# Mutating a nanobody against a Paracoccus DUF2849 protein

The surface this nanobody covers is mostly one face of a helix in a DUF2849 domain-containing protein from an unclassified Paracoccus. Alanines make the middle of that face smooth and nonpolar, a proline and leucines add relief, and an acidic residue lies toward each end. Neighbouring strands and the target's N-terminal stretch border the site.

Target sequence: MARATHHIVTASDLRSGEVVYLTARNDWSVRMCDAQVMDAPDAAAASLAWAELQQADIVGPYLTSVQVQQGHAAPDHFREAFRATGPSNRFHGKQERA

Starting nanobody: EVQLVESGGGLVQAGGSLRLSCAASGSIGSISYRRWYRQAPGKQRELVASILSSGTTKYVDSVKGRFTISRDNAENTLYLQMNSLKPEDTAVYYCWDLIYNGDLDEYWGQGTQVTVSS

Backbone model:
């Protein structure tokens, strides 16, 4: 049974360095609650692919897991904790930075 | 566990061709997004080409018209056909897959060396 997960695209603003989130209007917000939440893997991949083209605006887009609270993205407590401790595990398969 | 293994690299003279393969194996649910990256010595890794599960492709300008990304979904294999190779194409080439198997995770291969001599 495939479990539905909630994903958003996040990046850093090219000029300010602030954490930003892709919205449903194809712009970037500093507020996670404005992020477009995607439940389907292919939609998440398409949004990430689109974000990668926005090199004039942002740096380093990636998908991250979120919870949905009252229709809005909210931090996934376990994913937030994990992400804070080990961002490098995405570069060489199952390889992780301890 | 998912593993990605690249092959097909080697030494080739400028103007020549190579075909890279990336075989995905293990407990694979679905592959939503696939990419080729390359990293030349002393340089940052760069995207070369990508393909979504829909079939939509993208290429960096420097390889457009020379490289073709493709896939064989029955074999979970990604390809990069590289034609009209130039010395600046010399790099280690890596495949990257975004795979859904209960969770959506990124996987990287170990890389295959491509060397283009002048």
């Amino acid at each position: 049974m495939a479990r539905a997960t909630h994903h958003i695209v996040t990046a850093s603003d090219l000029r300010s360095g602030e954490v930003v989130y892709l919205t449903a209007r194809n712009d970037w917000s500093v507020r996670m609650c404005d992020a477009q939440v995607m439940d389907a893997p292919d939609a998440a991949a398409a949004s990430l692919a689109w974000a990668e083209l926005q090199q004039a605006d942002i740096v380093g887009p990636y998908l991250t897991s979120v919870q949905v609270q009252q229709g809005h993205a909210a931090p996934d407590h376990f994913r937030e904790a994990f992400r804070a401790t080990g961002p490098s595990n995405r570069f060489h398969g199952k390889q992780e930075r301890a | 566990e998912v593993q990605l293994v690249e092959s097909g690299g080697g030494l080739v003279q400028a103007g020549g061709s190579l075909r890279l393969s990336c075989a995905a194996s293990g407990s694979i649910g679905s592959i939503s997004y696939r990419r080729w990256y390359r990293q030349a010595p002393g340089k940052q890794r760069e995207l070369v080409a990508s393909i979504l599960s829909s079939g939509t492709t993208k290429y960096v300008d420097s390889v457009k018209g020379r490289f073709t990304i493709s896939r064989d979904n029955a074999e979970n294999t990604l390809y990069l056909q590289m034609n009209s190779l130039k010395p600046e194409d010399t790099a280690v080439y890596y495949c990257w897959d975004l795979i859904y198997n209960g969770d959506l995770d990124e996987y990287w291969g170990q890389g295959t060396q491509v060397t283009v001599s002048s």

Residues are numbered sequentially along each chain, not by an antibody scheme. Every structure and outcome here is a computational prediction, and none comes from an assay.

In the starting model, CDR1 lies along the helix, with Ser32 at the target's Pro41 and Asp42, Tyr33 across the middle, and Arg35 in a salt bridge with the target's Glu52. CDR2 places Leu52 on the alanines, Ser53 at the target's Asp42 and Lys58 on its Leu53. In CDR3, Leu98 meets the target's Ala45, while Tyr100 and Leu104 gather at its Pro41. Tyr100 also touches the target's Ala2 and hydrogen-bonds to the backbone of its Arg3.

Each variant is made from the running best and compared with it, beginning with this starting design.

## L98W

Leu98 in CDR3 rests against the target's Ala45, and this mutation replaces it with the much larger tryptophan. The modelled interface deteriorates, so leucine stays. The variant has no reliable pose from which to read contacts. One possibility is that an indole ring needs more room than the space beside the helix allows.

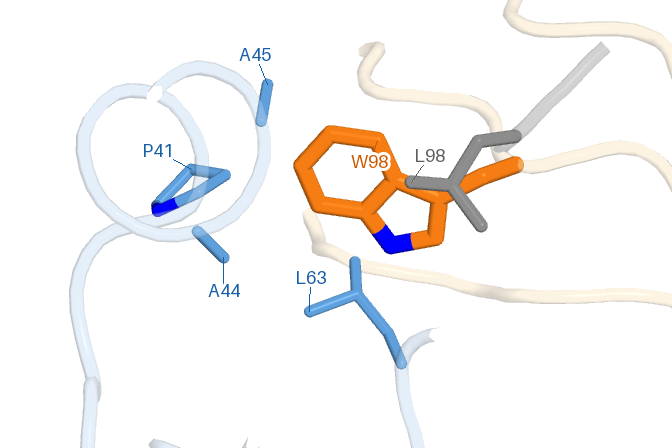
L98W near the target's Pro41, Ala44, Ala45 and Leu63, with the old side chain in gray, the new one in orange and target residues in blue. Throughout, dashed lines are the polar contacts of just the one model drawn; the text counts only contacts that most of the models share.

## Y33V

Valine takes the place of Tyr33 in CDR1, which lies over the target's Ala45, Leu48, Ala49 and Glu52 and hydrogen-bonds to that glutamate. The predicted effect is negative, and the mutation is dropped. The nanobody's placement becomes uncertain. Valine is nonpolar, but it is probably too short to cover the same stretch of helix, and it has no hydroxyl to offer.

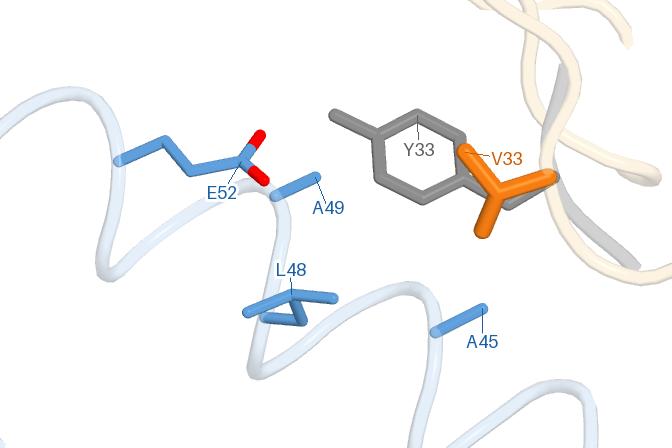
Y33V laid onto the earlier pose, with the target's Ala45, Leu48, Ala49 and Glu52.

## S53V

Ser53 in CDR2, a hydrogen-bond partner of the target's Asp42, becomes valine. This is predicted to be harmful, and the starting design remains the running best. No dependable pose emerges. Since valine's side chain cannot hydrogen-bond, it would plausibly leave the carboxylate facing methyl groups where it once had a polar partner.

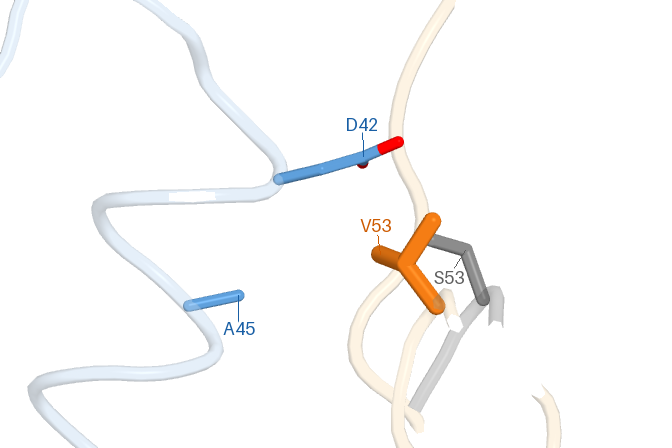
S53V laid onto the earlier pose, beside the target's Asp42 and Ala45.

## S32P

Ser32 in CDR1 touches the target's Pro41 and hydrogen-bonds to its Asp42. With proline in this position, the modelled interface improves greatly, and S32P is carried forward in the new running best.

Pro32 gives up the hydrogen bond and sits against the target's Pro41, Asp42 and Ala45. Its compact ring probably fits the first turn of the helix well. Proline also restricts its own backbone, which may hold CDR1 in a suitable shape. A hydrogen bond can be worth trading away, because its partners can often bond to water instead.

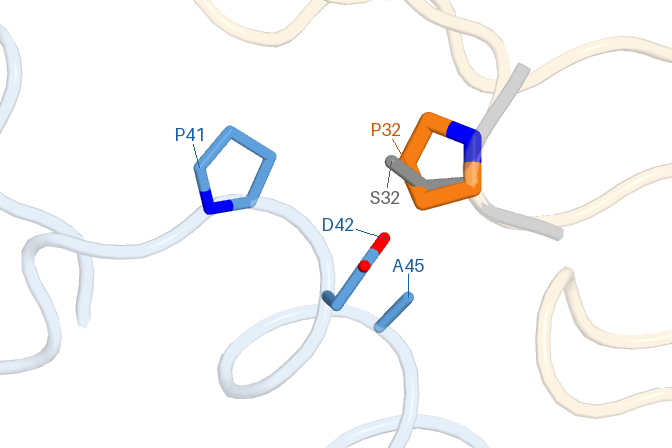
S32P with the target's Pro41, Asp42 and Ala45.

## L104Q

Leu104 in CDR3 contacts the target's His7 and Pro41, and here it becomes the polar glutamine. The mutation is predicted to be damaging and is not kept.

Gln104 retains those neighbours and adds a hydrogen bond to the backbone of Pro41, but elsewhere the nanobody's Leu98 loses touch with the target's Ala45. The new bond apparently fails to compensate for poorer nonpolar packing. It pays to look beyond the mutated residue when judging a change.

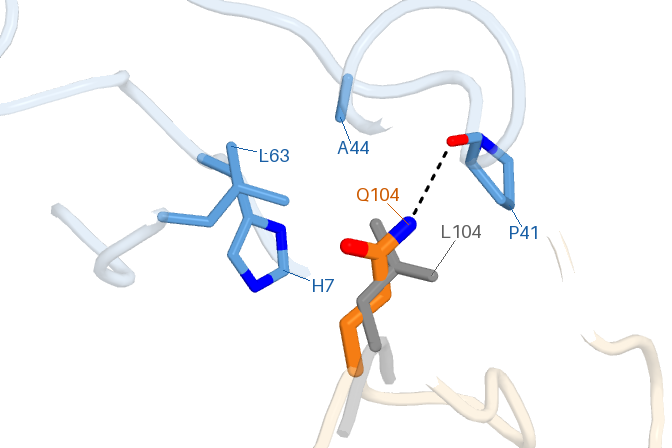
L104Q among the target's His7, Pro41, Ala44 and Leu63.

## G102V

Gly102 in CDR3 only grazes Thr5, in a loop of the target. Replacing it with valine has a strongly negative predicted effect, so glycine is retained. Val102 merely brushes the target's Arg3 and Thr5, and these contacts do not explain so large a loss. Glycine may permit a bend in CDR3 that a branched residue cannot easily adopt.

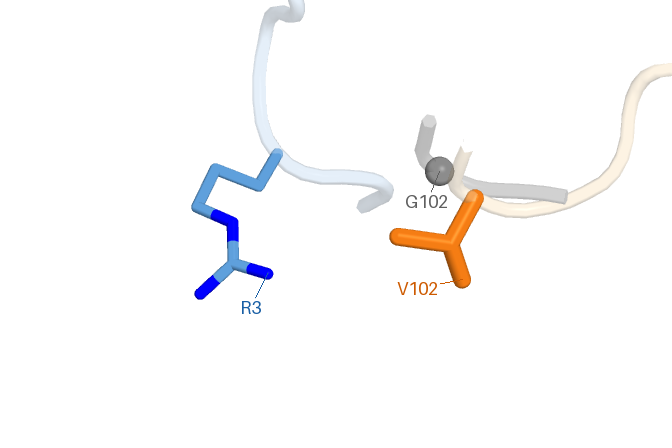
G102V near the target's Arg3.

## L98N

In the running best, the nanobody's Leu98 touches the target's Ala45 on the helix and Leu63 on a strand. Asparagine offers similar size with a polar amide. The modelled interface deteriorates sharply, and the variant is set aside. Its pose cannot be trusted, but a likely cost is that the amide would shed water without finding polar partners among these side chains.

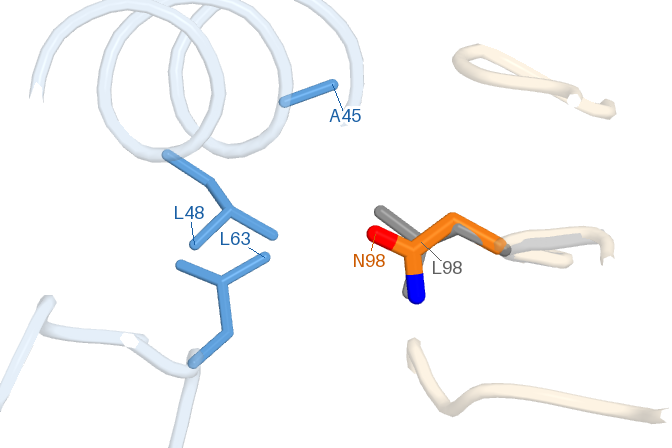
L98N laid onto the earlier pose, with the target's Ala45, Leu48 and Leu63.

## Y33K

This variant puts lysine in place of the nanobody's Tyr33, which spans the helix from the target's Ala45 to Glu52. It is predicted to be very harmful, and tyrosine stays. The model settles on no convincing arrangement. Lysine could in principle pair with Glu52, but a thin, charged chain is probably a poor cover for the nonpolar surface on the way there.

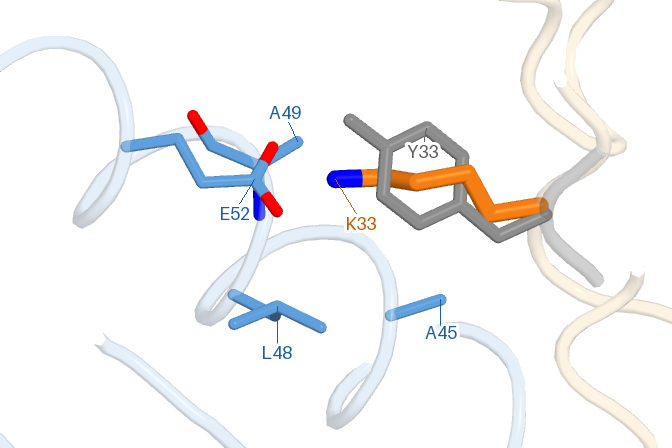
Y33K laid onto the earlier pose, beside the target's Ala45, Leu48, Ala49 and Glu52.

## P32V

The nanobody's Pro32, which meets the target's Pro41, Asp42 and Ala45, changes to valine, another small nonpolar residue. The predicted effect is negative, so proline is kept. Val32 still touches Pro41 and Ala45, but it no longer meets Asp42, and the nanobody shifts on the target. This suggests that proline's shape or rigidity matters beyond its nonpolar character.

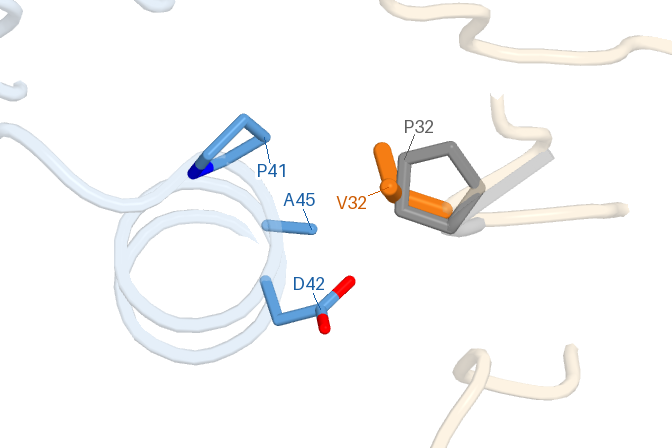
P32V with the target's Pro41, Asp42 and Ala45, the old binder laid onto the new pose.

## L98I

Isoleucine replaces its isomer Leu98, the CDR3 residue lying against the target's Ala45 and Leu63. The swap is predicted to be damaging, and the running best is unchanged.

Ile98 makes only glancing contact with Leu63 and leaves Ala45. The pose moves, and the nanobody's Asp103 comes to rest on the target's Thr5. Isoleucine branches closer to the backbone than leucine, which may spoil the fit even though its size and hydrophobicity are similar.

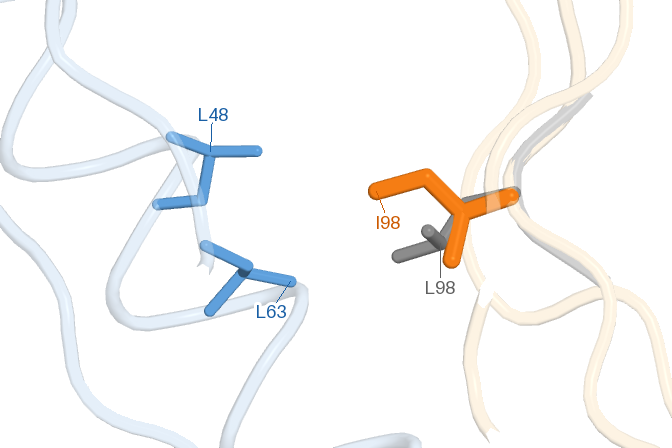
L98I with the target's Leu48 and Leu63, the old binder laid onto the new pose.

## P32E

Glutamate is substituted for the nanobody's Pro32, next to the target's Pro41, Asp42 and Ala45. The modelled interface deteriorates, and the mutation is discarded. Glu32 touches Pro41 and Asp42 but not Ala45, and the nanobody's Ser53 loses its hydrogen bond to Asp42. Bringing like charges together probably unsettles this end of the site, on top of the loss of the proline ring.

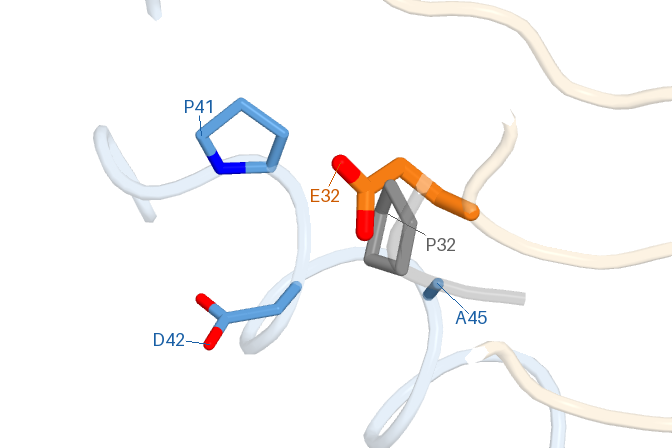
P32E beside the target's Pro41, Asp42 and Ala45.

## Y33R

The nanobody's Tyr33, covering the target's Ala45, Leu48 and Ala49 and bonded to its Glu52, now becomes arginine. The predicted effect is strongly negative, so tyrosine remains. There is no credible pose to inspect. Taken with valine and lysine, the result suggests that this position needs a broad, uncharged ring, for which a charge complementary to Glu52 is no substitute.

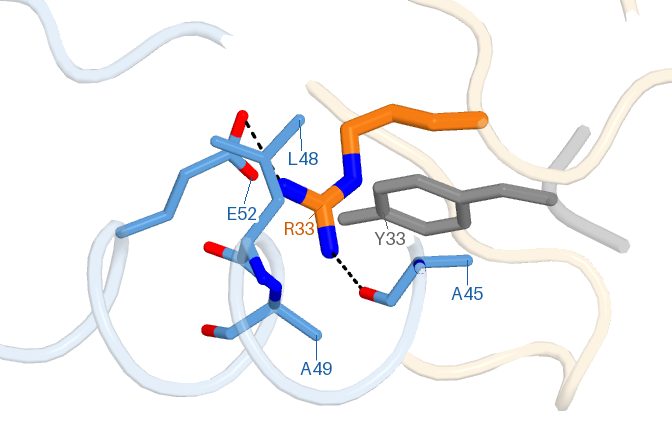
Y33R with the target's Ala45, Leu48, Ala49 and Glu52.

## K58N

Lys58 in CDR2 leans on the target's Leu53, at the far end of the helical face, and is changed to the shorter, neutral asparagine. The mutation is predicted to be advantageous, and the running best becomes S32P/K58N.

Asn58 also rests on Leu53, while the nanobody's Pro32 loses its contact with the target's Asp42. These contacts do not account for the gain. Removing a flexible, charged side chain from beside a leucine may help, but that is conjecture.

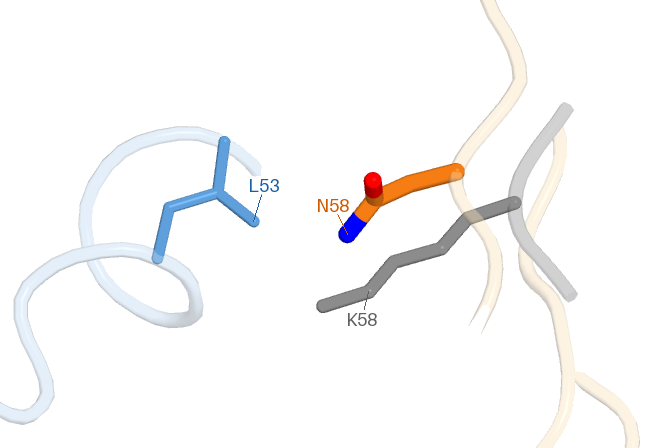
K58N next to the target's Leu53.

## L52K

Leu52 in CDR2 covers the target's Ala45, Ala46 and Ala49. With lysine in its place, the modelled interface deteriorates severely, and S32P/K58N remains the running best. The variant cannot be placed with confidence. Alanine methyl groups offer nothing to stabilize a charge, so burying lysine against them is likely to be costly.

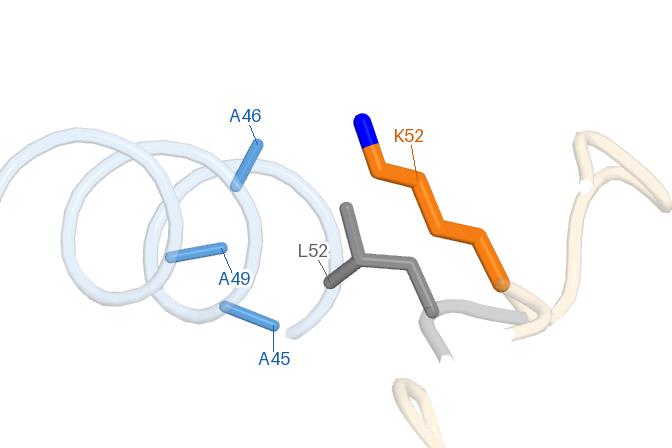
L52K with the target's Ala45, Ala46 and Ala49.

## E106D

Glu106 in CDR3 has no consistent contact with the target, and aspartate shortens it by one methylene group. This is predicted to be tolerated, with no clear gain, and is not carried forward. Asp106 likewise finds no regular partner on the target. Keeping the same charge outside the contact area presumably changes little.

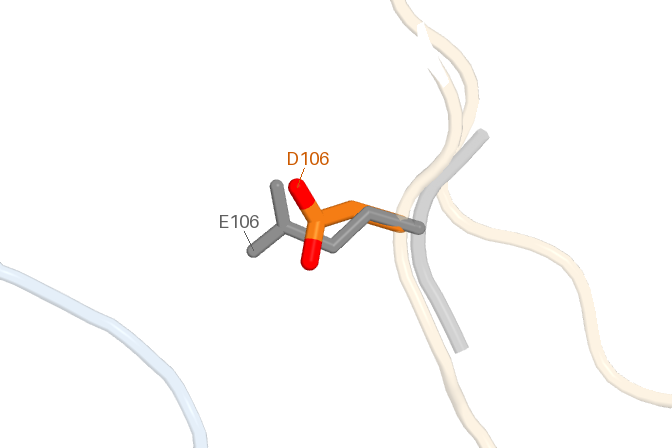
E106D, with no target residue close enough to be drawn.

## R34M

Arg34 in CDR1, which makes no lasting contact with the target, becomes the uncharged methionine. The predicted effect is about neutral, and arginine stays. Met34 does not engage the target either, although the nanobody's Tyr33 and Arg35 flank it. Side chains alternate direction along a strand, so this one probably points away from the helix.

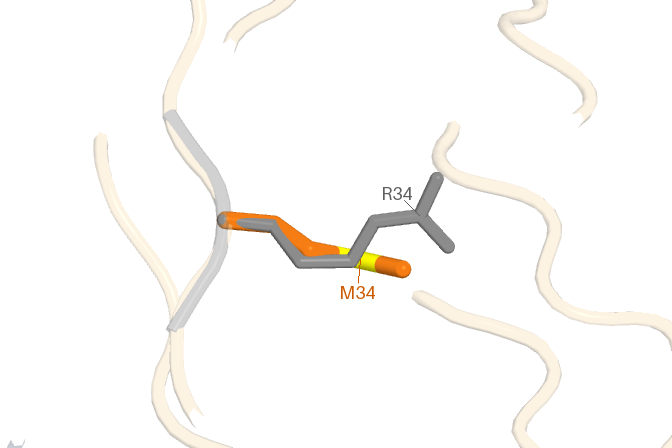
R34M, the old binder laid onto the new pose, with no target residue near enough to draw.

## S54D

Aspartate adds a negative charge in place of Ser54, a CDR2 residue without a stable partner on the target. The mutation is predicted to be harmless but no real help, leaving the running best as it is. Asp54 forms no persistent contact, and its charge probably stays in water, clear of the target's acidic residues.

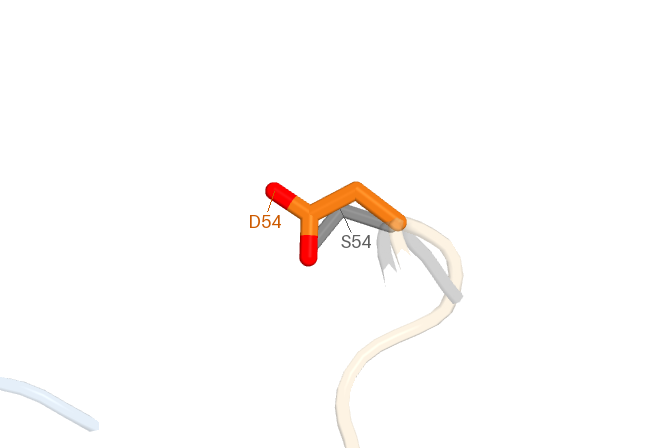
S54D, the old binder laid onto the new pose, with no target residue within drawing range.

## S32P/K58N

The best design overall is S32P/K58N. Its modelled interface improves greatly on the start, with S32P supplying the larger step, although the predicted interface is only moderately confident.

Final nanobody: EVQLVESGGGLVQAGGSLRLSCAASGSIGSIPYRRWYRQAPGKQRELVASILSSGTTNYVDSVKGRFTISRDNAENTLYLQMNSLKPEDTAVYYCWDLIYNGDLDEYWGQGTQVTVSS

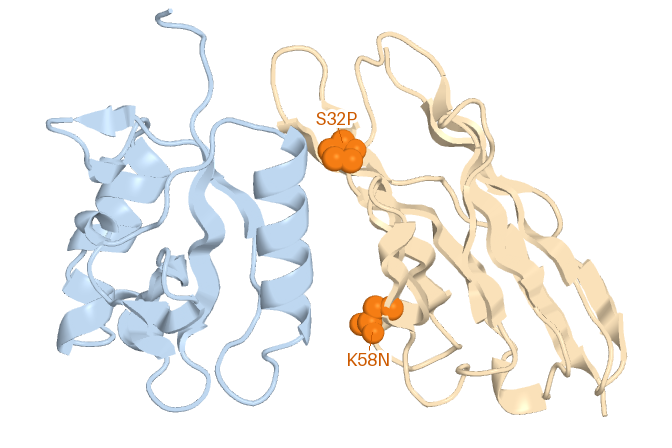
The whole final complex, with the target in pale blue, the nanobody in pale orange and the S32P/K58N side chains as orange spheres.

## What this target wants from a binder

The predictions favor close-fitting, uncharged cover for the middle of the helix. In the final model, the nanobody's Tyr33 lies on the target's Ala45, Leu48 and Ala49, though its earlier hydrogen bond to Glu52 is absent. Leu52 covers the alanine patch, and Leu98 bridges the target's Ala45 and Leu63. Among the residues tried, tyrosine is preferred at position 33 and leucine at 52 and 98.

Around the target's Pro41, the favored design has a rigid proline at nanobody position 32, with Tyr100 and a nonpolar Leu104 alongside and glycine at 102. Polar residues belong toward the ends of the face, where the nanobody's Ser53 bonds to the target's Asp42, Arg35 pairs with its Glu52, and a neutral Asn58 sits by its Leu53. Arg35 and Tyr100 are never mutated, so their importance is inferred from contacts alone.

The predictions argue against positive charge over the alanines, negative charge at position 32, valine at 53 or 102, and larger, differently branched or polar replacements for Leu98. Nanobody positions 34, 54 and 106 each accept the one mutation tried, and appear to offer the most freedom.